A nanobody against a putative Se/S carrier protein from Enterococcus malodoratus

The starting design was a 113-residue nanobody modelled against the putative Se/S carrier protein-like domain-containing protein of Enterococcus malodoratus.

Target sequence: MQTYGVALFYSTREAMKAEKIAKEAQLAVRIIPTPEKIHASCGFSLKYPLNEEDSLSSLLAEGEIASEGFYHAIQEGLKTEYTLIQKG

Starting nanobody: QVQLQESGGGLVQPGGSLRLSCAASGTDLSEDIVGWYRQAPGKERELVASILTIDQDFYAESVEGRFTISRDNVKNTLYLQMNSLKPEDTAMYYCRDDVYESWGQGTQVTVSS

Predicted complex (target, then binder):
């Protein structure tokens, strides 16, 4: 079983900016295609370790990057379930 | 104005290969998230492969190991090398610059059994 966060953005530019500032702060984040089960405005999202969620949220606020929402993913084998945690 | 022009589609037998090209103007592809999407009849358009960031490419599971995405920054052109083609790869293939949300007109790939 693997767990992780998925942060959604309103545009690809916002997702790229978020990745840049988070990596500069040494967070282990990366851009992924938005999972098909998640309804989103943008086809690309930021995958992050759950223990870095508060840090990521703070960095996005400081950078004035509006998130569309946060999901938690639980992956068991080939199946992944997504739970909305925070709507943007 | 971003313009994308796909080429390289065609009819090929199973197991064959094709190389798709997407020539871009109005943007520098080296700075954008760019990719290939496909749409089979009766299905929604799906992401096939994308260049996400430096040192990071994405491939749909159905094409992993068979397709290779690449970019020629001098020619400002995106490529998709498609090997070991299967009938289920039959679709209209589209180039997209995901930063500008621009699409090409598409190029048809048909793999006949």
């Amino acid at each position: 079983m693997q767990t992780y966060g998925v942060a959604l953005f309103y545009s690809t530019r916002e997702a790229m900016k978020a990745e840049k500032i988070a990596k500069e702060a040494q967070l282990a984040v990366r851009i992924i295609p938005t999972p098909e089960k998640i309804h989103a405005s943008c086809g690309f999202s930021l995958k992050y370790p759950l223990n870095e969620e508060d840090s990521l949220s703070s960095l996005l606020a400081e950078g004035e990057i509006a998130s569309e929402g946060f999901y938690h993913a639980i992956q068991e084998g080939l199946k992944t379930e997504y739970t909305l945690i925070q709507k943007g | 104005q971003v313009q994308l022009q796909e080429s390289g589609g065609g009819l090929v037998q199973p197991g064959g290969s094709l190389r798709l090209s997407c020539a871009a103007s109005g943007t520098d592809l080296s700075e954008d998230i760019v990719g290939w999407y496909r749409q089979a009849p009766g299905k929604e358009r799906e992401l096939v492969a994308s260049i996400l960031t430096i040192d990071q490419d994405f491939y749909a599971e159905s094409v992993e190991g068979r397709f290779t995405i690449s970019r020629d920054n001098v020619k400002n052109t995106l490529y998709l090398q498609m090997n070991s083609l299967k009938p289920e790869d039959t679709a209209m293939y589209y180039c997209r610059d995901d930063v500008y949300e621009s699409w090409g007109q598409g190029t048809q790939v048909t793999v006949s059994s």

All three binding loops met the target. Numbered sequentially along each chain, binder I33 in CDR1 lay against target T12, M16, I31 and F44. In CDR2, L52 touched target I31 and F44, Q56 hydrogen-bonded to the backbone of I31, and F58 joined framework L47 against target P33. In CDR3, D98 rested on target F44 and made a backbone hydrogen bond to T12. These structures and all the binding changes below were computed, not measured.

The first design carried S50F, at a CDR2 serine that only grazed target F44. Predicted binding strength was far lower than for the starting design. No reliable pose emerged, but the phenyl ring may have been too large for the space beside F44.

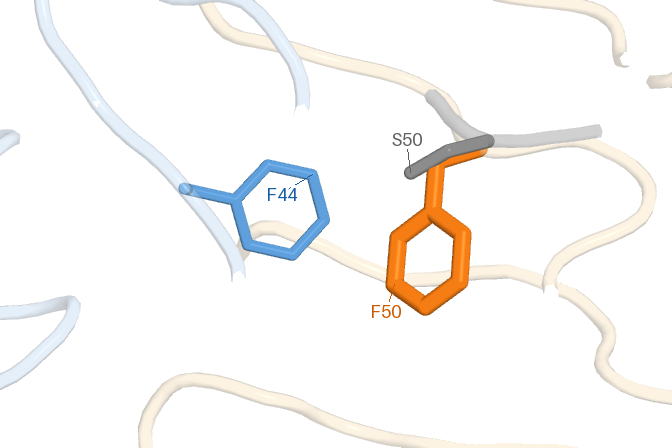
S50F beside target F44, with the old side chain in gray, the new one in orange and the target in blue. Throughout, dashed lines are the polar contacts of just the one model drawn; the text goes by what most predictions agree on, which may be fewer bonds.

Y100E replaced a CDR3 tyrosine that made little contact with target R13. What it produced was tighter predicted binding. The glutamate formed a salt bridge with R13, suggesting that this helical arginine was better served by an opposite charge than by a ring. This variant became the working design.

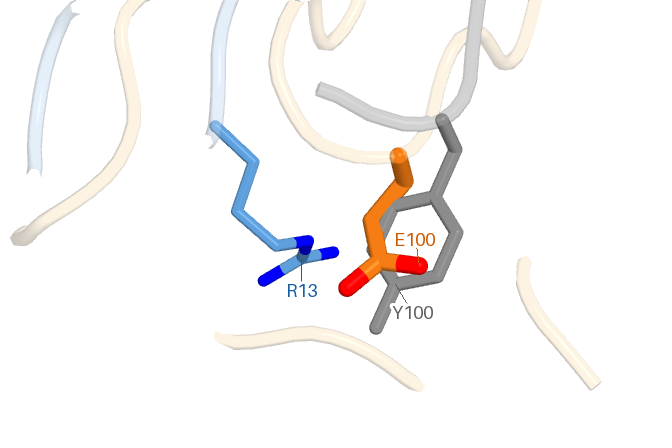
Y100E with target R13.

Q56R altered a CDR2 glutamine that, in the working design, leaned on target R30. The predicted effect was a large impairment. The variant could not be placed with confidence, though repulsion between the two arginines was a plausible cause.

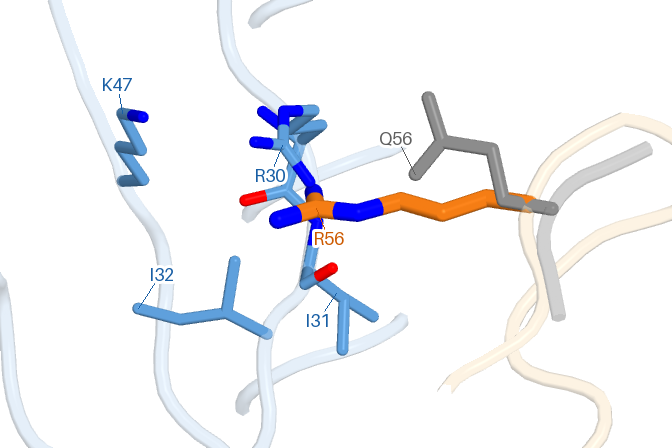
Q56R laid onto the earlier pose, with target R30, I31, I32 and K47.

V99I enlarged a CDR3 valine lying against target M16. With it in place, the binder was predicted to hold the target more loosely. Isoleucine reached target T12 and R13 as well as M16, so the contacts alone did not explain the loss; the added nonpolar bulk may have fitted poorly.

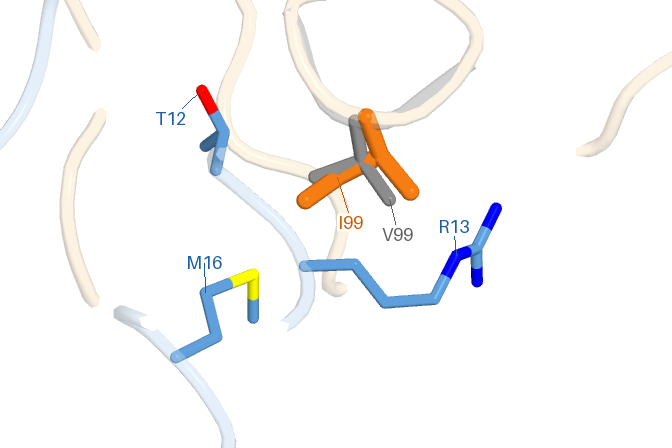
V99I with target T12, R13 and M16.

I33Y+S50I+T53Q changed the isoleucine amid target T12, M16, I31 and F44, the serine near F44, and a CDR2 threonine hydrogen-bonded to target E19. Swapped into the working design, the set severely impaired modelled binding and left the pose uncertain. Every side chain grew, so crowding was plausible, but the loss could not be assigned to any one.

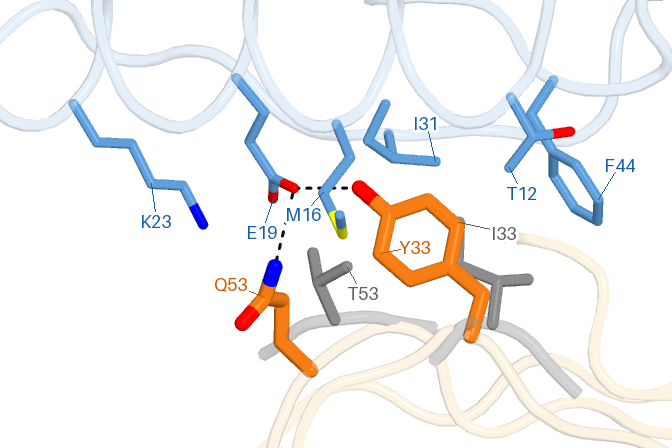
I33Y and T53Q with target T12, M16, E19, K23, I31 and F44.

L52V+F58H+E100D altered the residues facing target I31 and F44, target P33, and target R13, respectively. Computed binding strength fell far below that of the working design, and no dependable contacts could be read. Shorter side chains at 52 and 100 may have fallen short of their partners, or the more polar histidine may have suited the proline less well.

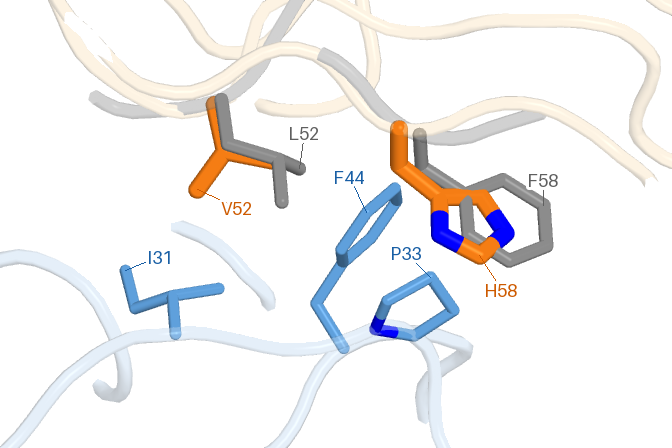
L52V and F58H with target I31, P33 and F44.

D98S replaced the CDR3 aspartate that touched target F44 and made a backbone hydrogen bond to T12. It produced essentially unaltered predicted binding and was not kept. Serine preserved both interactions and also nestled against T12, which suggested that the carboxylate was dispensable.

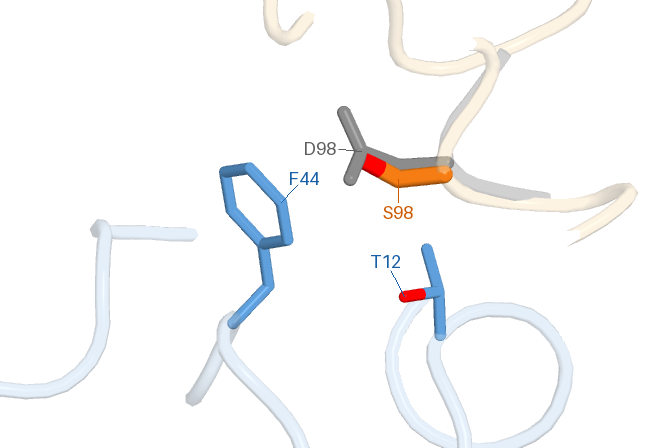
D98S with target T12 and F44.

E31L+I33Y+L52V changed a CDR1 glutamate that brushed target M16, along with both aliphatic residues over target I31 and F44. The prediction was a severe impairment, with no trustworthy placement. Disturbed hydrophobic packing was a likely cause, although the substitutions were not separated here.

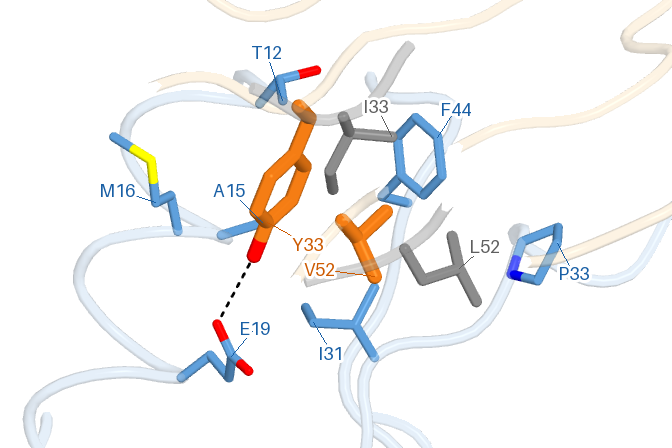
I33Y and L52V with target residues including M16, I31 and F44.

I33Y was then made alone, at the position contacting target T12, M16, I31 and F44. Once it was introduced, the nanobody was expected to bind far more loosely. Tyrosine still touched T12, M16 and I31 and gained a hydrogen bond to target E19, but lost F44. The polar bond apparently could not repay the poorer hydrophobic fit, and I33Y could have been enough to spoil both earlier combinations containing it.

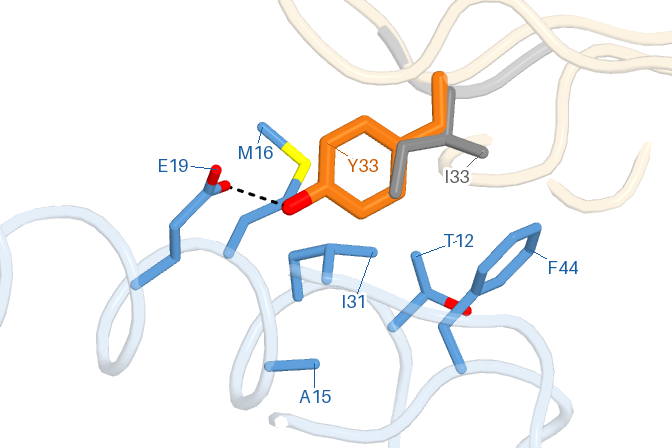
I33Y with target T12, A15, M16, E19, I31 and F44.

L52K put a lysine where the CDR2 leucine met target I31 and F44. In the working design, this change greatly weakened predicted binding. The geometry remained unresolved, but holding a charged amine against those nonpolar side chains would probably have been costly.

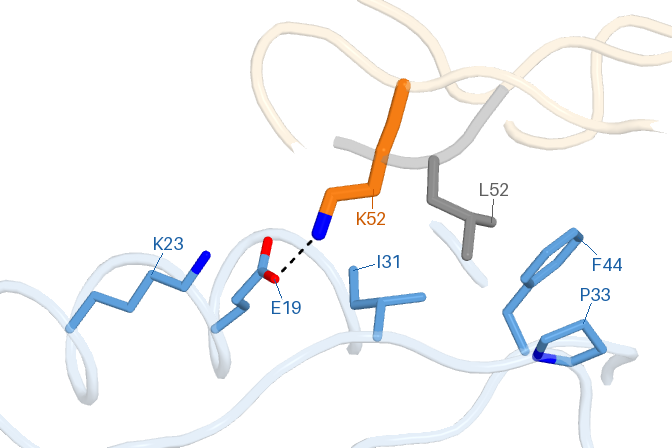
L52K with target E19, K23, I31, P33 and F44.

T53S+D98H+V99L altered the hydrogen-bond partner of target E19, the aspartate at target T12 and F44, and the valine on target M16. Binding strength was computed to be much lower than for the working design, and no convincing complex resulted. Extra bulk in CDR3 was one possible reason, in keeping with V99I.

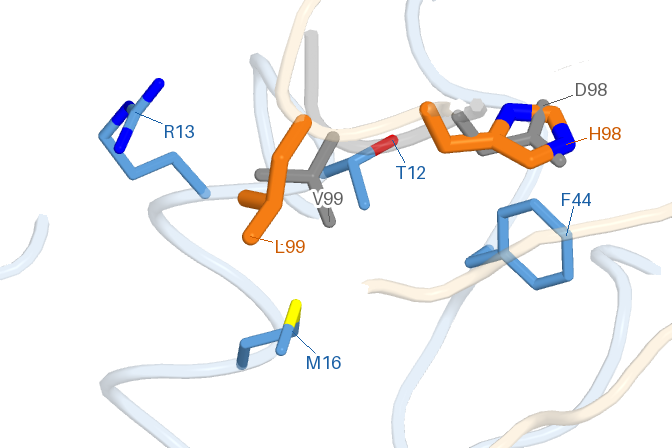
V99L and D98H with target T12, R13, M16 and F44.

I33G removed the side chain that lay among target T12, M16, I31 and F44. The result was far weaker predicted binding, without a well-defined pose. Glycine presumably left the hydrophobic patch uncovered and may also have loosened CDR1.

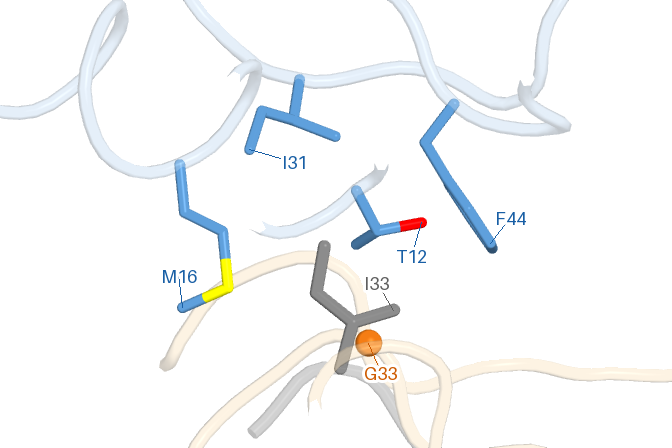
I33G laid onto the earlier pose, with target T12, M16, I31 and F44.

I33V+T53I+D98E trimmed that same isoleucine, removed the hydroxyl at target E19 and lengthened the acid beside target T12 and F44. A large impairment was predicted, and the contacts were indeterminate. Reduced packing, a lost hydrogen bond or a misplaced charge could each have contributed.

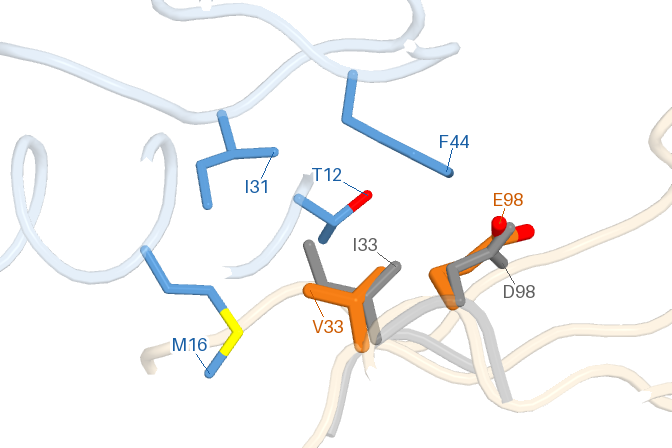
I33V and D98E with target T12, M16, I31 and F44.

Q56L exchanged the glutamine on target R30 for a nonpolar residue. With this substitution, the modelled binder held the target more loosely. Leucine only skimmed target R30 and I31. Taken with Q56R, this suggested that the strand preferred a neutral, polar neighbor.

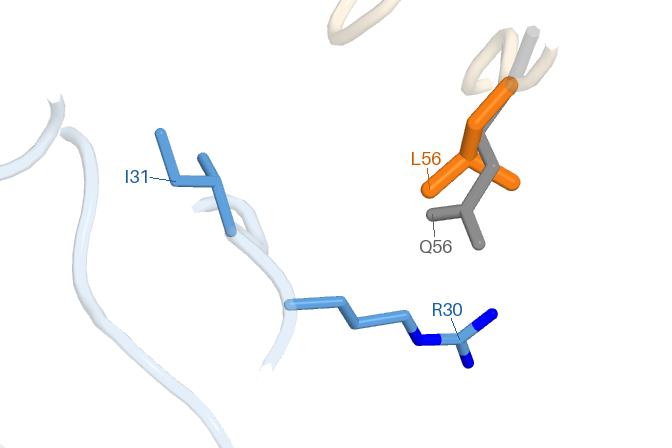
Q56L with target R30 and I31.

V99T replaced a methyl group with a hydroxyl in the residue against target M16. Swapped into the working design, it boosted predicted binding and was carried forward with Y100E. Threonine kept the M16 contact, while binder L52 lost its contact with target I31, so the contacts offered no clear explanation. Given V99I, a small, partly polar residue may have been the better match near target T12 and R13.

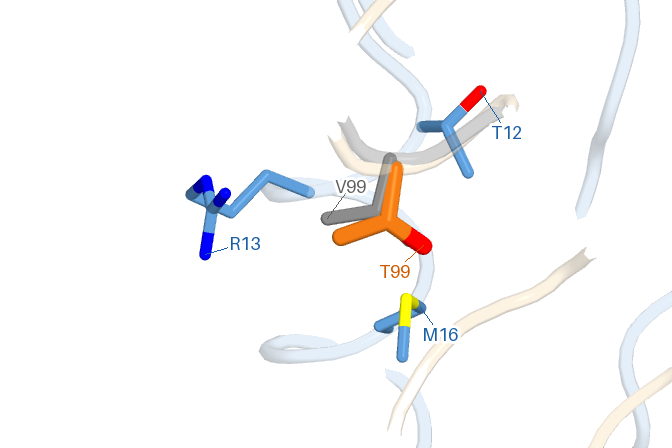
V99T with target T12, R13 and M16.

D32N+F58Y+D98N changed a CDR1 aspartate at the fringe of target M16, the ring on target P33 and the aspartate on target F44. Predicted binding strength was about level with the working design, and the set was not retained. N32 remained peripheral, Y58 stayed on P33, N98 touched target T12 as well as F44, and binder L52 regained target I31. These conservative substitutions may have been individually neutral or may have offset one another.

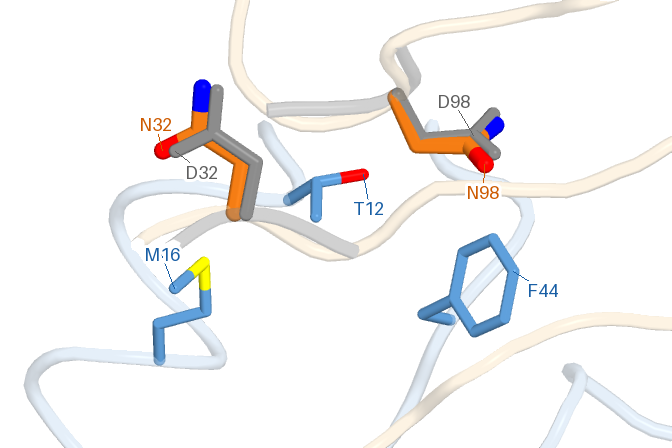
D98N and D32N with target T12, M16 and F44.

I54D+D57L+D98N altered two CDR2 residues with no consistent target contact, together with the aspartate on target F44. It produced tighter predicted binding and became the working design. D54 formed a salt bridge with target K23, L57 made no lasting contact, N98 touched target T12 and F44, and binder T53 gained packing against target M16. Since D98N had also appeared in a neutral combination, the salt bridge was the likeliest contributor, though no design isolated it.

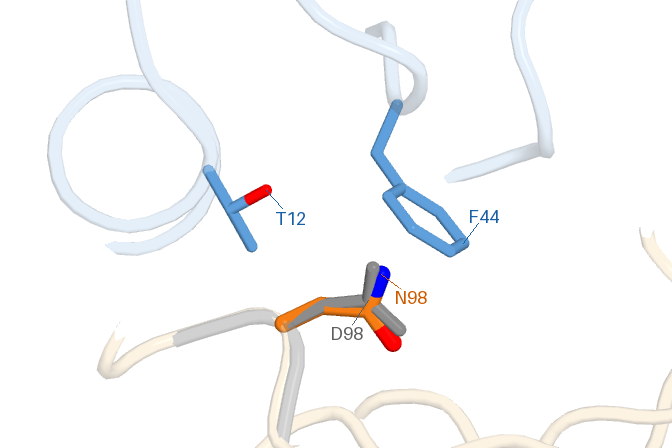
D98N with target T12 and F44.

The best design overall thus carried I54D+D57L+D98N+V99T+Y100E. It was predicted to bind far better than the starting design, with a confidently modelled interface.

Final nanobody: QVQLQESGGGLVQPGGSLRLSCAASGTDLSEDIVGWYRQAPGKERELVASILTDDQLFYAESVEGRFTISRDNVKNTLYLQMNSLKPEDTAMYYCRDNTEESWGQGTQVTVSS

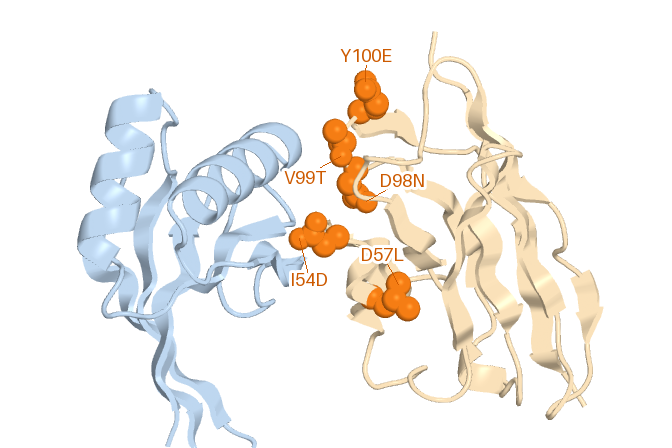
The whole final complex, with the target in pale blue, the binder in pale orange and the side chains that differ from the start as orange spheres.

For this target, the predictions favored a closely fitted hydrophobic center with complementary charges around it. At the center, binder I33 covered target T12, M16, I31 and F44, L52 lay on F44, and L47 and an aromatic residue at 58 met target P33. Along the target's helical face, the preferred binder offered glutamate at 100 to R13, threonine at 99 to M16, threonine at 53 to M16 and E19 and, less certainly, aspartate at 54 to K23. Binder position 98 accepted aspartate, serine or asparagine, and glutamine fared best of the residues tried at 56. The predictions disfavored tyrosine or glycine at 33, a large ring at 50, positive charge at 52 or 56, leucine at 56, and added nonpolar bulk at 99.